# Mutations in a minibinder against an AAA domain-containing protein

The target is an AAA domain-containing protein from Bacillota.

Target sequence: MIKAIENALKSMGQRKVLFIIGDHLIGKTKLIKEFLKNNYGEENIHKHYIDVGIYIKDRVNKGYLDTYEIYPEEFKADAEVFFKELVDEKYNDSNIIVFDHMEFLLSEKYTGWIRILDKKAMEENTAIVIVPSEYKDSLPLRAYKYIEM

Starting binder sequence: LEEVLRRARELGASDERIANMRALYDYYQGLIEELAAGASERDAAAARRVRGAVVVDSFARLLRLVDGVSPEGIEEVARLAAREF

This is the structural model for those sequences.
């Protein structure tokens, strides 16, 4: 599987966004961390791997929780804002980032996070996005390289 | 959670599907417990409903992958989850 990731990264065109798709518990996080260890060293994994669920949870303003209860769409919009800020920050230090635990952002209605990654890909950056299988049909996979586990 | 998973199994979800649903719930439960730590009871309740919205959507999607589960069955599990979570 690591070779499959390496080969996919070599074969990507200008859209350097790779999806890794698989069921929960299939070992996607273990696989990607092993890839990062082999290619960048164990001490550098933290520069390339982001738990997006934890990041968004840490960005939530507790004073807005009542608003999110009443207007759940506001949470999805704010999650996209938080994601853009994360992406802008992380690509300052590295040109390849893995985004894991994307469920706060995964929805048929809210696909702005893909455009955020596309913009960075046009700046010679690479994104690897870990997605659970139940969200596969929400992804524009005809336009992107992907690996199914 | 156990009542929701029992109903999902009754609707045809395999043991593997049930394990995936539980793993998803456990991950987001952990995040929300950290968010709710030190919060007022009202803010903690609101945080649990934010978790619930994500988990309910994911549970519905996981059940849509099960052959033969009707939209009505999926809605029943989602409603049960929204009430319990």
């Amino acid at each position: 599987m690591i070779k499959a990731i390496e080969n996919a990264l070599k074969s990507m065109g200008q859209r350097k966004v790779l999806f890794i798709i698989g069921d929960h518990l299939i070992g996607k996080t273990k696989l990607i961390k092993e890839f990062l260890k082999n290619n960048y060293g164990e001490e550098n994994i933290h520069k390339h791997y982001i738990d997006v669920g934890i990041y968004i949870k840490d960005r939530v303003n507790k004073g807005y929780l009542d608003t999110y209860e009443i207007y759940p769409e506001e949470f999805k919009a704010d999650a996209e804002v938080f994601f853009k800020e994360l992406v802008d920050e992380k690509y300052n230090d590295s040109n390849i980032i893995v985004f894991d635990h994307m469920e706060f952002l995964l929805s048929e209605k809210y696909t702005g996070w893909i455009r955020i990654l596309d913009k960075k890909a046009m700046e010679e950056n690479t994104a690897i996005v870990i997605v659970p299988s139940e969200y596969k049909d929400s992804l524009p996979l005809r336009a992107y390289k992907y690996i199914e586990m | 959670l156990e009542e929701v998973l029992r109903r999902a199994r009754e609707l045809g979800a395999s043991d593997e599907r049930i394990a995936n649903m539980r793993a998803l719930y456990d991950y987001y439960q952990g995040l929300i417990e950290e968010l709710a730590a030190g919060a007022s009871e009202r803010d903690a309740a609101a945080a649990r409903r934010v978790r619930g919205a994500v988990v309910v959507d994911s549970f519905a999607r996981l059940l849509r992958l099960v052959d033969g589960v009707s939209p009505e069955g999926i809605e029943e599990v989602a409603r049960l989850a929204a009430r319990e979570f």

All structures and outcomes described here are computed predictions, unverified by measurement.

Round 1. Introduced into the starting design, which is the first incumbent, valine in place of Ala47 produces a predicted loss in binding. This alanine, in the binder's third helix, only grazes target Leu65. The variant cannot be placed reliably on the target, so the cause is uncertain, but a branched side chain may fit poorly here. Alanine stays.

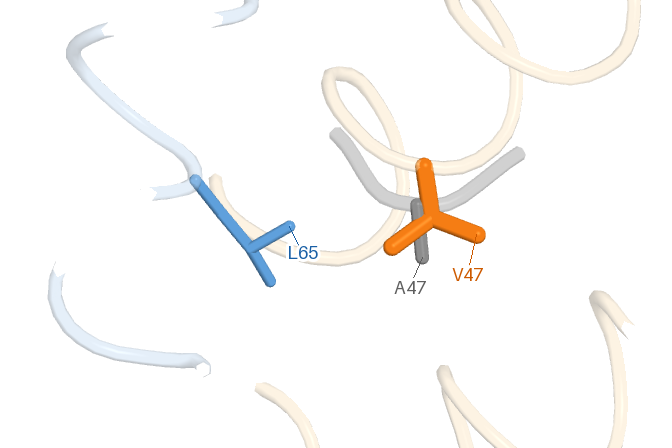
Valine (orange) in place of binder Ala47 (gray), with target Leu65 (blue). Only one of the repeated predictions is pictured each time, with dashes for its possible hydrogen bonds; the description keeps to bonds found in a majority of the models.

Round 2. With isoleucine in place of Asp57, predicted binding appears unaffected. The aspartate, in helix 3, hydrogen-bonds to target Tyr135, which isoleucine merely brushes. Binder Val50 and Arg61 gain contacts while binder Leu24 loses its packing on target Glu103. The hydrogen bond seems either dispensable or offset by these shifts, and the incumbent stands.

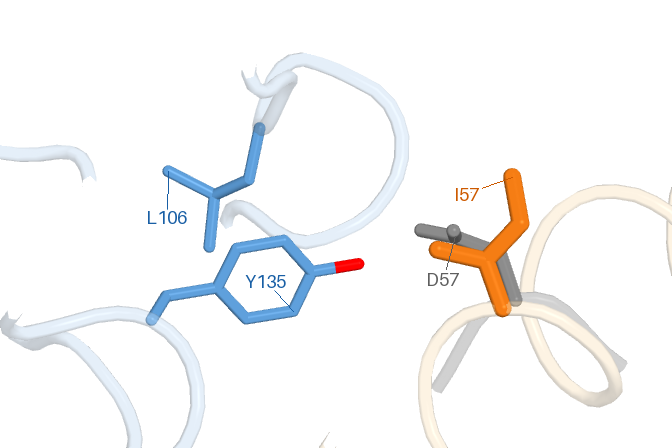
Isoleucine in place of binder Asp57, with target Leu106 and Tyr135.

Round 3. For glutamine in place of Leu62, the predicted outcome is a large gain of affinity. In helix 3, leucine rests against target Glu134 but offers its carboxylate no polar partner. Glutamine keeps that packing and hydrogen-bonds to target Glu134 and His24, which probably suits this polar patch better. Target Asp23 also gains a salt bridge with binder Arg17 and a hydrogen bond with binder Asn20, and the like charge of binder Glu16 no longer sits near it. Although binder Ser58 loses its bond to target Tyr135, this variant becomes the incumbent.

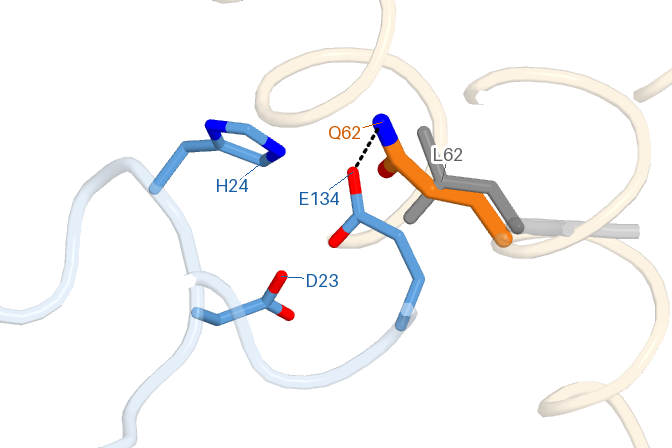
Glutamine in place of binder Leu62, with target Asp23, His24 and Glu134.

Round 4. With tyrosine in place of Arg42, engagement with the target is expected to fade. The arginine, in helix 3, lies against target Asp66 and forms a salt bridge with it. Tyrosine preserves the packing but has no charge to pair, and binder Gln62 also loses its hydrogen bond to target His24. Either loss could contribute, and arginine is retained.

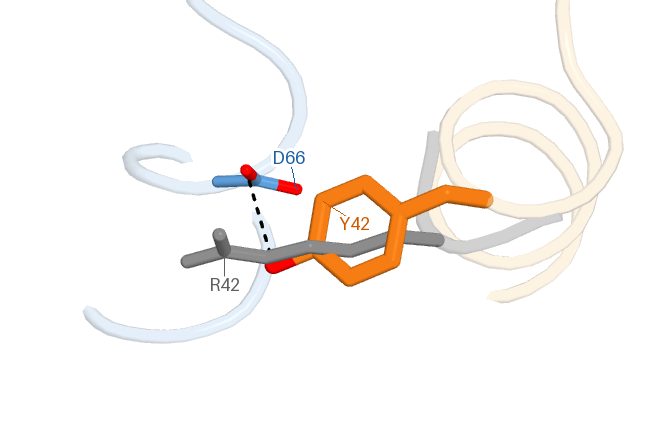
Tyrosine in place of binder Arg42, with target Asp66.

Round 5. Assessed with lysine in place of Asn20, the binder is predicted to underperform the incumbent by a wide margin. From helix 2, asparagine nestles against a target loop, hydrogen-bonding to its Asp23 and to the backbone of its His24 and Leu25. Lysine might seem a natural partner for an aspartate, but the variant yields no dependable model of the complex. A long, flexible amine probably cannot reproduce the short amide's fit to the backbone. Asparagine stays.

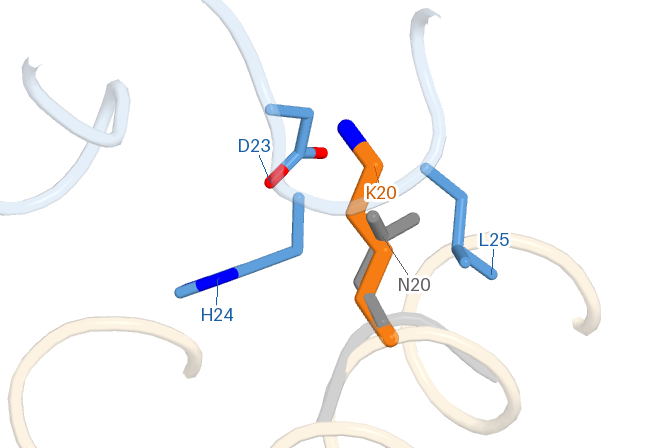
Lysine in place of binder Asn20, laid onto the earlier design's pose, with target Asp23, His24 and Leu25.

Round 6. Introduced into the incumbent, methionine in place of Tyr28 produces no net change in predicted binding. The tyrosine, in helix 2, hydrogen-bonds to target Glu103 and lies against both it and target Phe104. Methionine keeps only the contact with Phe104, suggesting that hydrophobic cover matters more here than the hydroxyl group. The mutation is not carried forward.

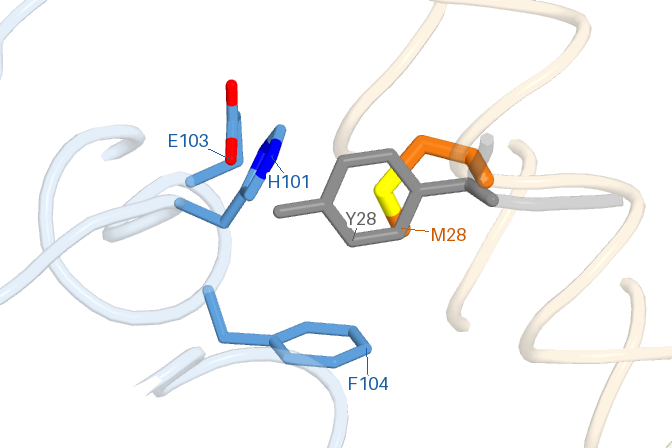
Methionine in place of binder Tyr28, with target His101, Glu103 and Phe104.

Round 7. In the presence of glutamate in place of Ala37, modelled binding appears unaffected. This loop residue hydrogen-bonds to target Lys62 through its backbone, and glutamate does the same without forming a salt bridge. An opposite charge nearby does not guarantee an ion pair. The incumbent is unchanged.

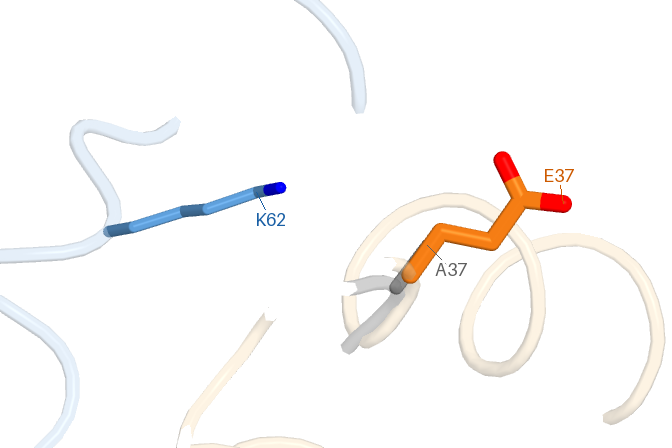
Glutamate in place of binder Ala37, with target Lys62.

Round 8. For glutamine in place of Asp43, the prediction is a gain of affinity. The aspartate, in helix 3, scarcely reaches target Lys62 and Leu65. Glutamine packs against both, and against target Asp66, to which it also hydrogen-bonds. Its longer reach and the removal of a negative charge near Asp66 plausibly help. Binder Ala39, Arg42 and Ala46 gain contacts, while binder Arg49 gives up its salt bridge with target Glu69. Gln43 joins Gln62 in the new incumbent.

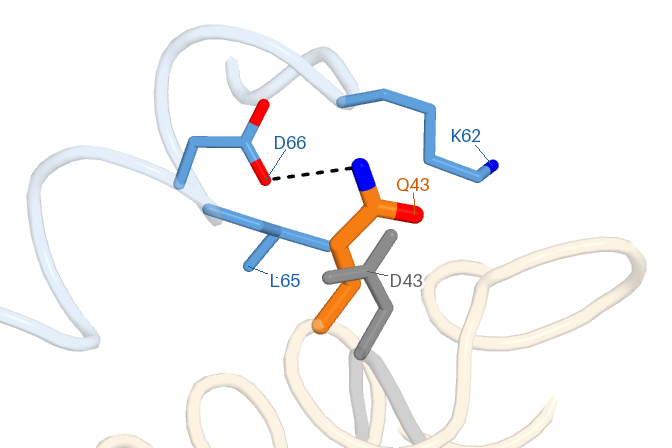
Glutamine in place of binder Asp43, with target Lys62, Leu65 and Asp66.

Round 9. With arginine in place of Tyr27, the binder's modelled hold on the target likely weakens. The tyrosine, in helix 2, hydrogen-bonds to target Asp51 and leans on target His101. Arginine forms a salt bridge with the former and adds a hydrogen bond to the latter, so the local contacts do not explain the result. The cost may lie in ordering a flexible side chain, or in distant losses such as the bond from binder Gln43 to target Asp66. Tyrosine stays.

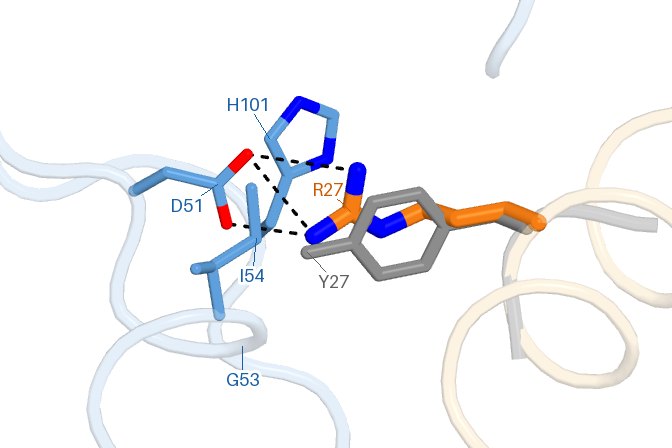
Arginine in place of binder Tyr27, with target Asp51, Gly53, Ile54 and His101.

Round 10. Assessed with aspartate in place of Arg49, the binder is predicted to perform like the incumbent. From helix 3, arginine touches target Pro72 and hydrogen-bonds to the backbone of target Tyr68, whereas the shorter aspartate makes no lasting contact. Those interactions may be worth little, or new contacts by binder Tyr27 may compensate. The incumbent stands.

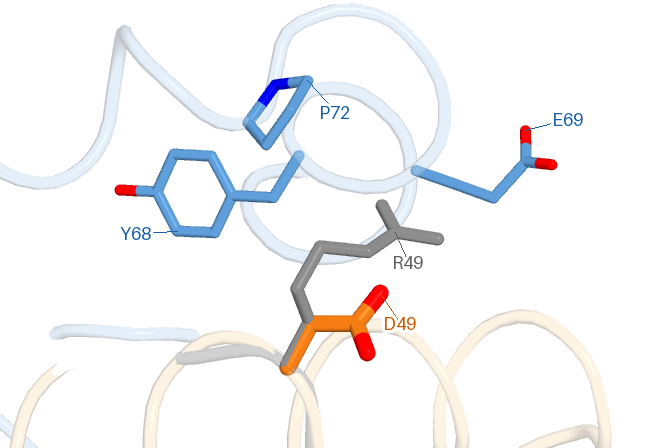
Aspartate in place of binder Arg49, with target Tyr68, Glu69 and Pro72.

Round 11. Introduced into the incumbent, leucine in place of Ala37 produces no net change in computed binding. The loop's backbone hydrogen bond to target Lys62 persists, as it does with glutamate. Small, acidic and hydrophobic residues all fare alike here, presumably because the main chain makes the contact. Alanine is kept.

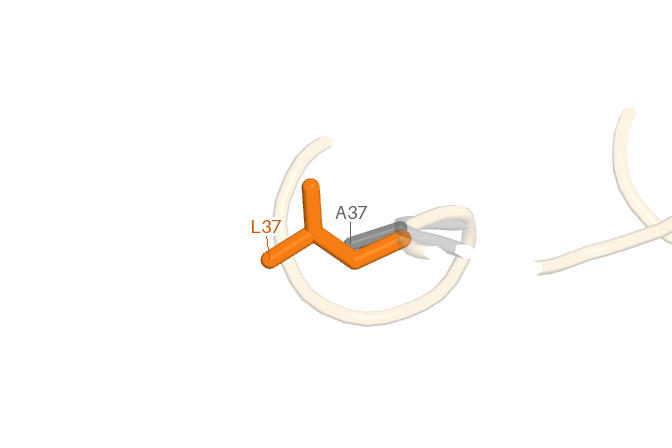
Leucine in place of binder Ala37, with no target residue close enough to be drawn.

Round 12. With lysine in place of Gln43, predicted binding appears diminished. Lysine forms a salt bridge with target Asp66 but gives up glutamine's packing against target Lys62, Leu65 and Asp66. Neighboring binder residues Ala39, Arg42 and Ala46 lose packing too. Charge pairing apparently does not make up for the looser fit, and glutamine remains.

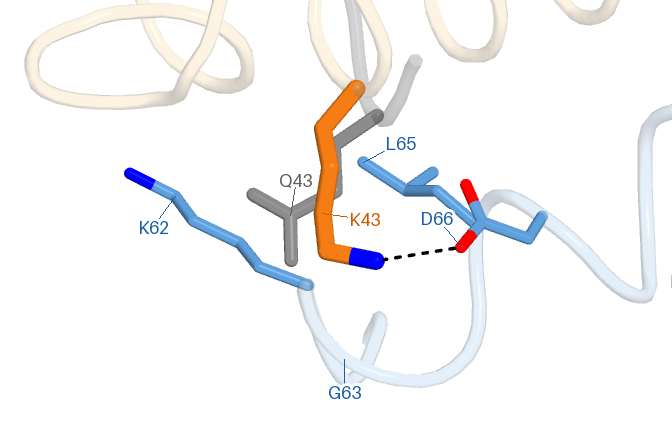
Lysine in place of binder Gln43, with target Lys62, Gly63, Leu65 and Asp66.

Round 13. For aspartate in place of Gly68, the predicted outcome is no change in affinity. Neither residue makes a sustained contact with the target from this binder loop, which probably explains the indifference. Binder Glu16 comes near the like-charged target Asp23 again, without evident cost. The mutation is set aside.

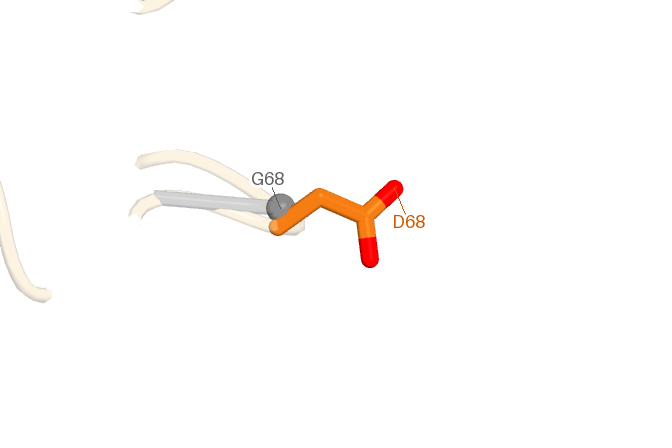
Aspartate in place of binder Gly68, with no target residue near enough to show.

Round 14. With leucine in place of Gln43, engagement with the target is predicted to fade. Leucine only skims target Lys62, Leu65 and Asp66 and cannot supply glutamine's hydrogen bond, and the same neighboring packing is lost as with lysine. Taken with the aspartate and lysine results, this suggests a preference for an uncharged polar side chain long enough to lie against the target helix. Glutamine stays.

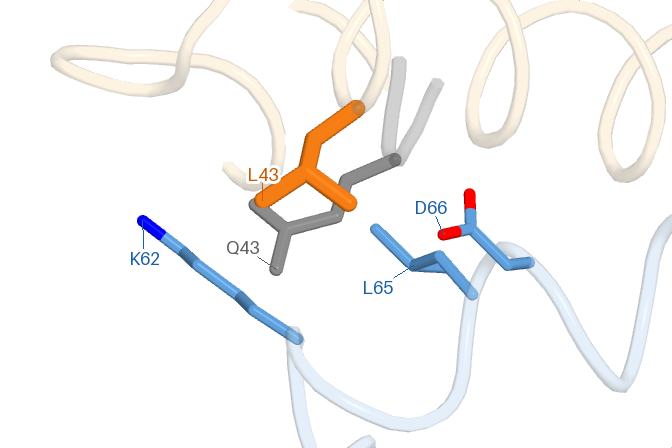
Leucine in place of binder Gln43, with target Lys62, Leu65 and Asp66.

Round 15. Assessed with glutamate in place of Asp57, the binder is expected to match the incumbent. Aspartate here rests on target Ser107 and hydrogen-bonds to target Tyr135, while the longer glutamate makes only glancing contact with these and target Leu106. As with isoleucine, losing the hydrogen bond has no clear cost, so it is probably a minor contributor. Aspartate is retained.

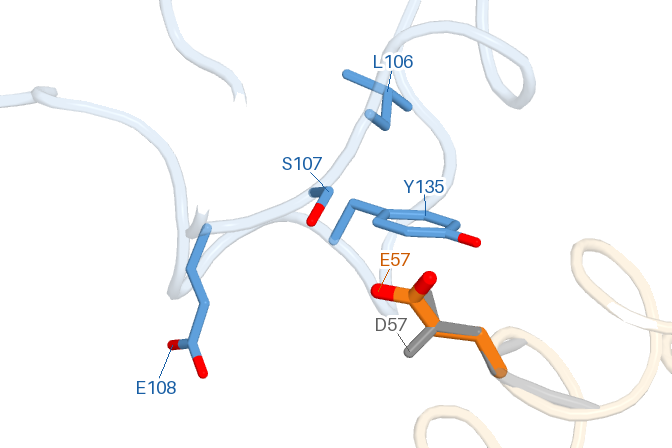
Glutamate in place of binder Asp57, with target Leu106, Ser107, Glu108 and Tyr135.

Round 16. Introduced into the incumbent, glycine in place of Leu31 produces a loss in predicted binding. From helix 2, leucine fills the space among target Gly53, Ile54, Lys57 and Phe104. Glycine loses all of that contact, and binder Glu34 loses its salt bridge with target Lys57. The missing hydrophobic packing is the likely cause, though glycine may also loosen the helix. Leucine stays.

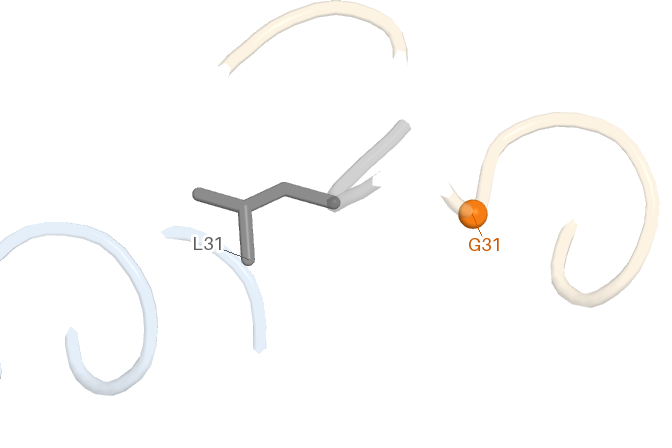
Glycine in place of binder Leu31, with the old binder laid onto the new pose and no target residue close enough to be drawn.

Round 17. In the presence of phenylalanine in place of Arg51, modelled binding appears enhanced. The arginine, in helix 3, has no stable partner on the target. Phenylalanine settles against target Lys57, Val60, Phe75 and Phe104, a largely hydrophobic patch adjoining the one that binder Leu31 covers. Burying an aromatic ring there probably outweighs the contacts lost elsewhere, including some with target Glu103. The mutation is carried forward.

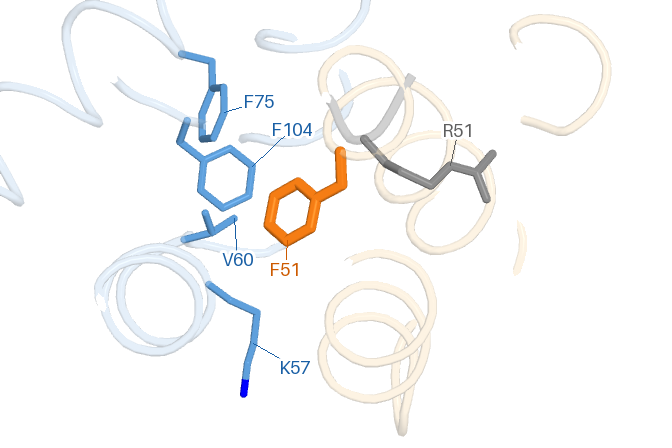
Phenylalanine in place of binder Arg51, with target Lys57, Val60, Phe75 and Phe104.

The best design in the series carries glutamine in place of Asp43, phenylalanine in place of Arg51 and glutamine in place of Leu62. Its interface is modelled with confidence, and it is predicted to bind far better than the starting design.

Final binder sequence: LEEVLRRARELGASDERIANMRALYDYYQGLIEELAAGASERQAAAARRVFGAVVVDSFARQLRLVDGVSPEGIEEVARLAAREF

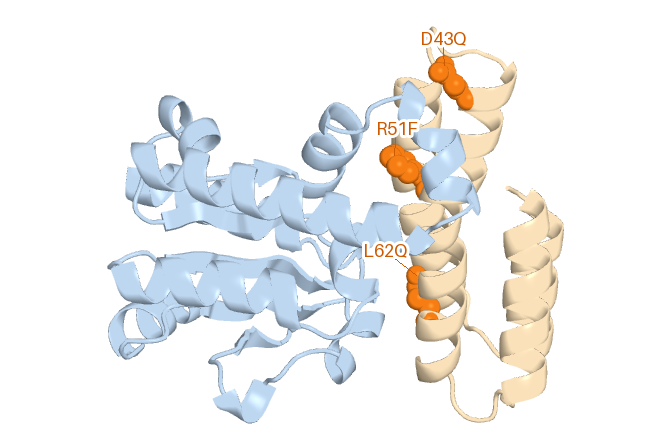
The whole final complex, with the target in pale blue, the binder in pale orange and the side chains that differ from the start as orange spheres.

The predictions favor a binder that covers the region around target Phe104 with hydrophobic side chains, here Leu31 and Phe51, and meets the flanking polar surfaces with neutral amides. Binder Asn20 fits the backbone of target His24 and Leu25, and binder Gln62, the source of the largest predicted gain, hydrogen-bonds to target Glu134. Glutamine is also preferred at binder position 43, although in the final model it retains only its packing against target Lys62. Binder Tyr27, Arg42 and Ala47 each fare better than the alternative tried, pointing to an aromatic hydrogen-bond donor by target Asp51, a positive charge by target Asp66 and a small residue by target Leu65.

On the binder, the predictions disfavor removing the side chain at position 31, placing valine at 47 or tyrosine at 42, and using leucine at 43 or 62 or aspartate at 43. They also argue against adding a positive charge at 20, 27 or 43 merely because a target aspartate is near. Binder positions 28, 37, 49, 57 and 68 tolerate the mutations tried, with no predicted gain from any of them.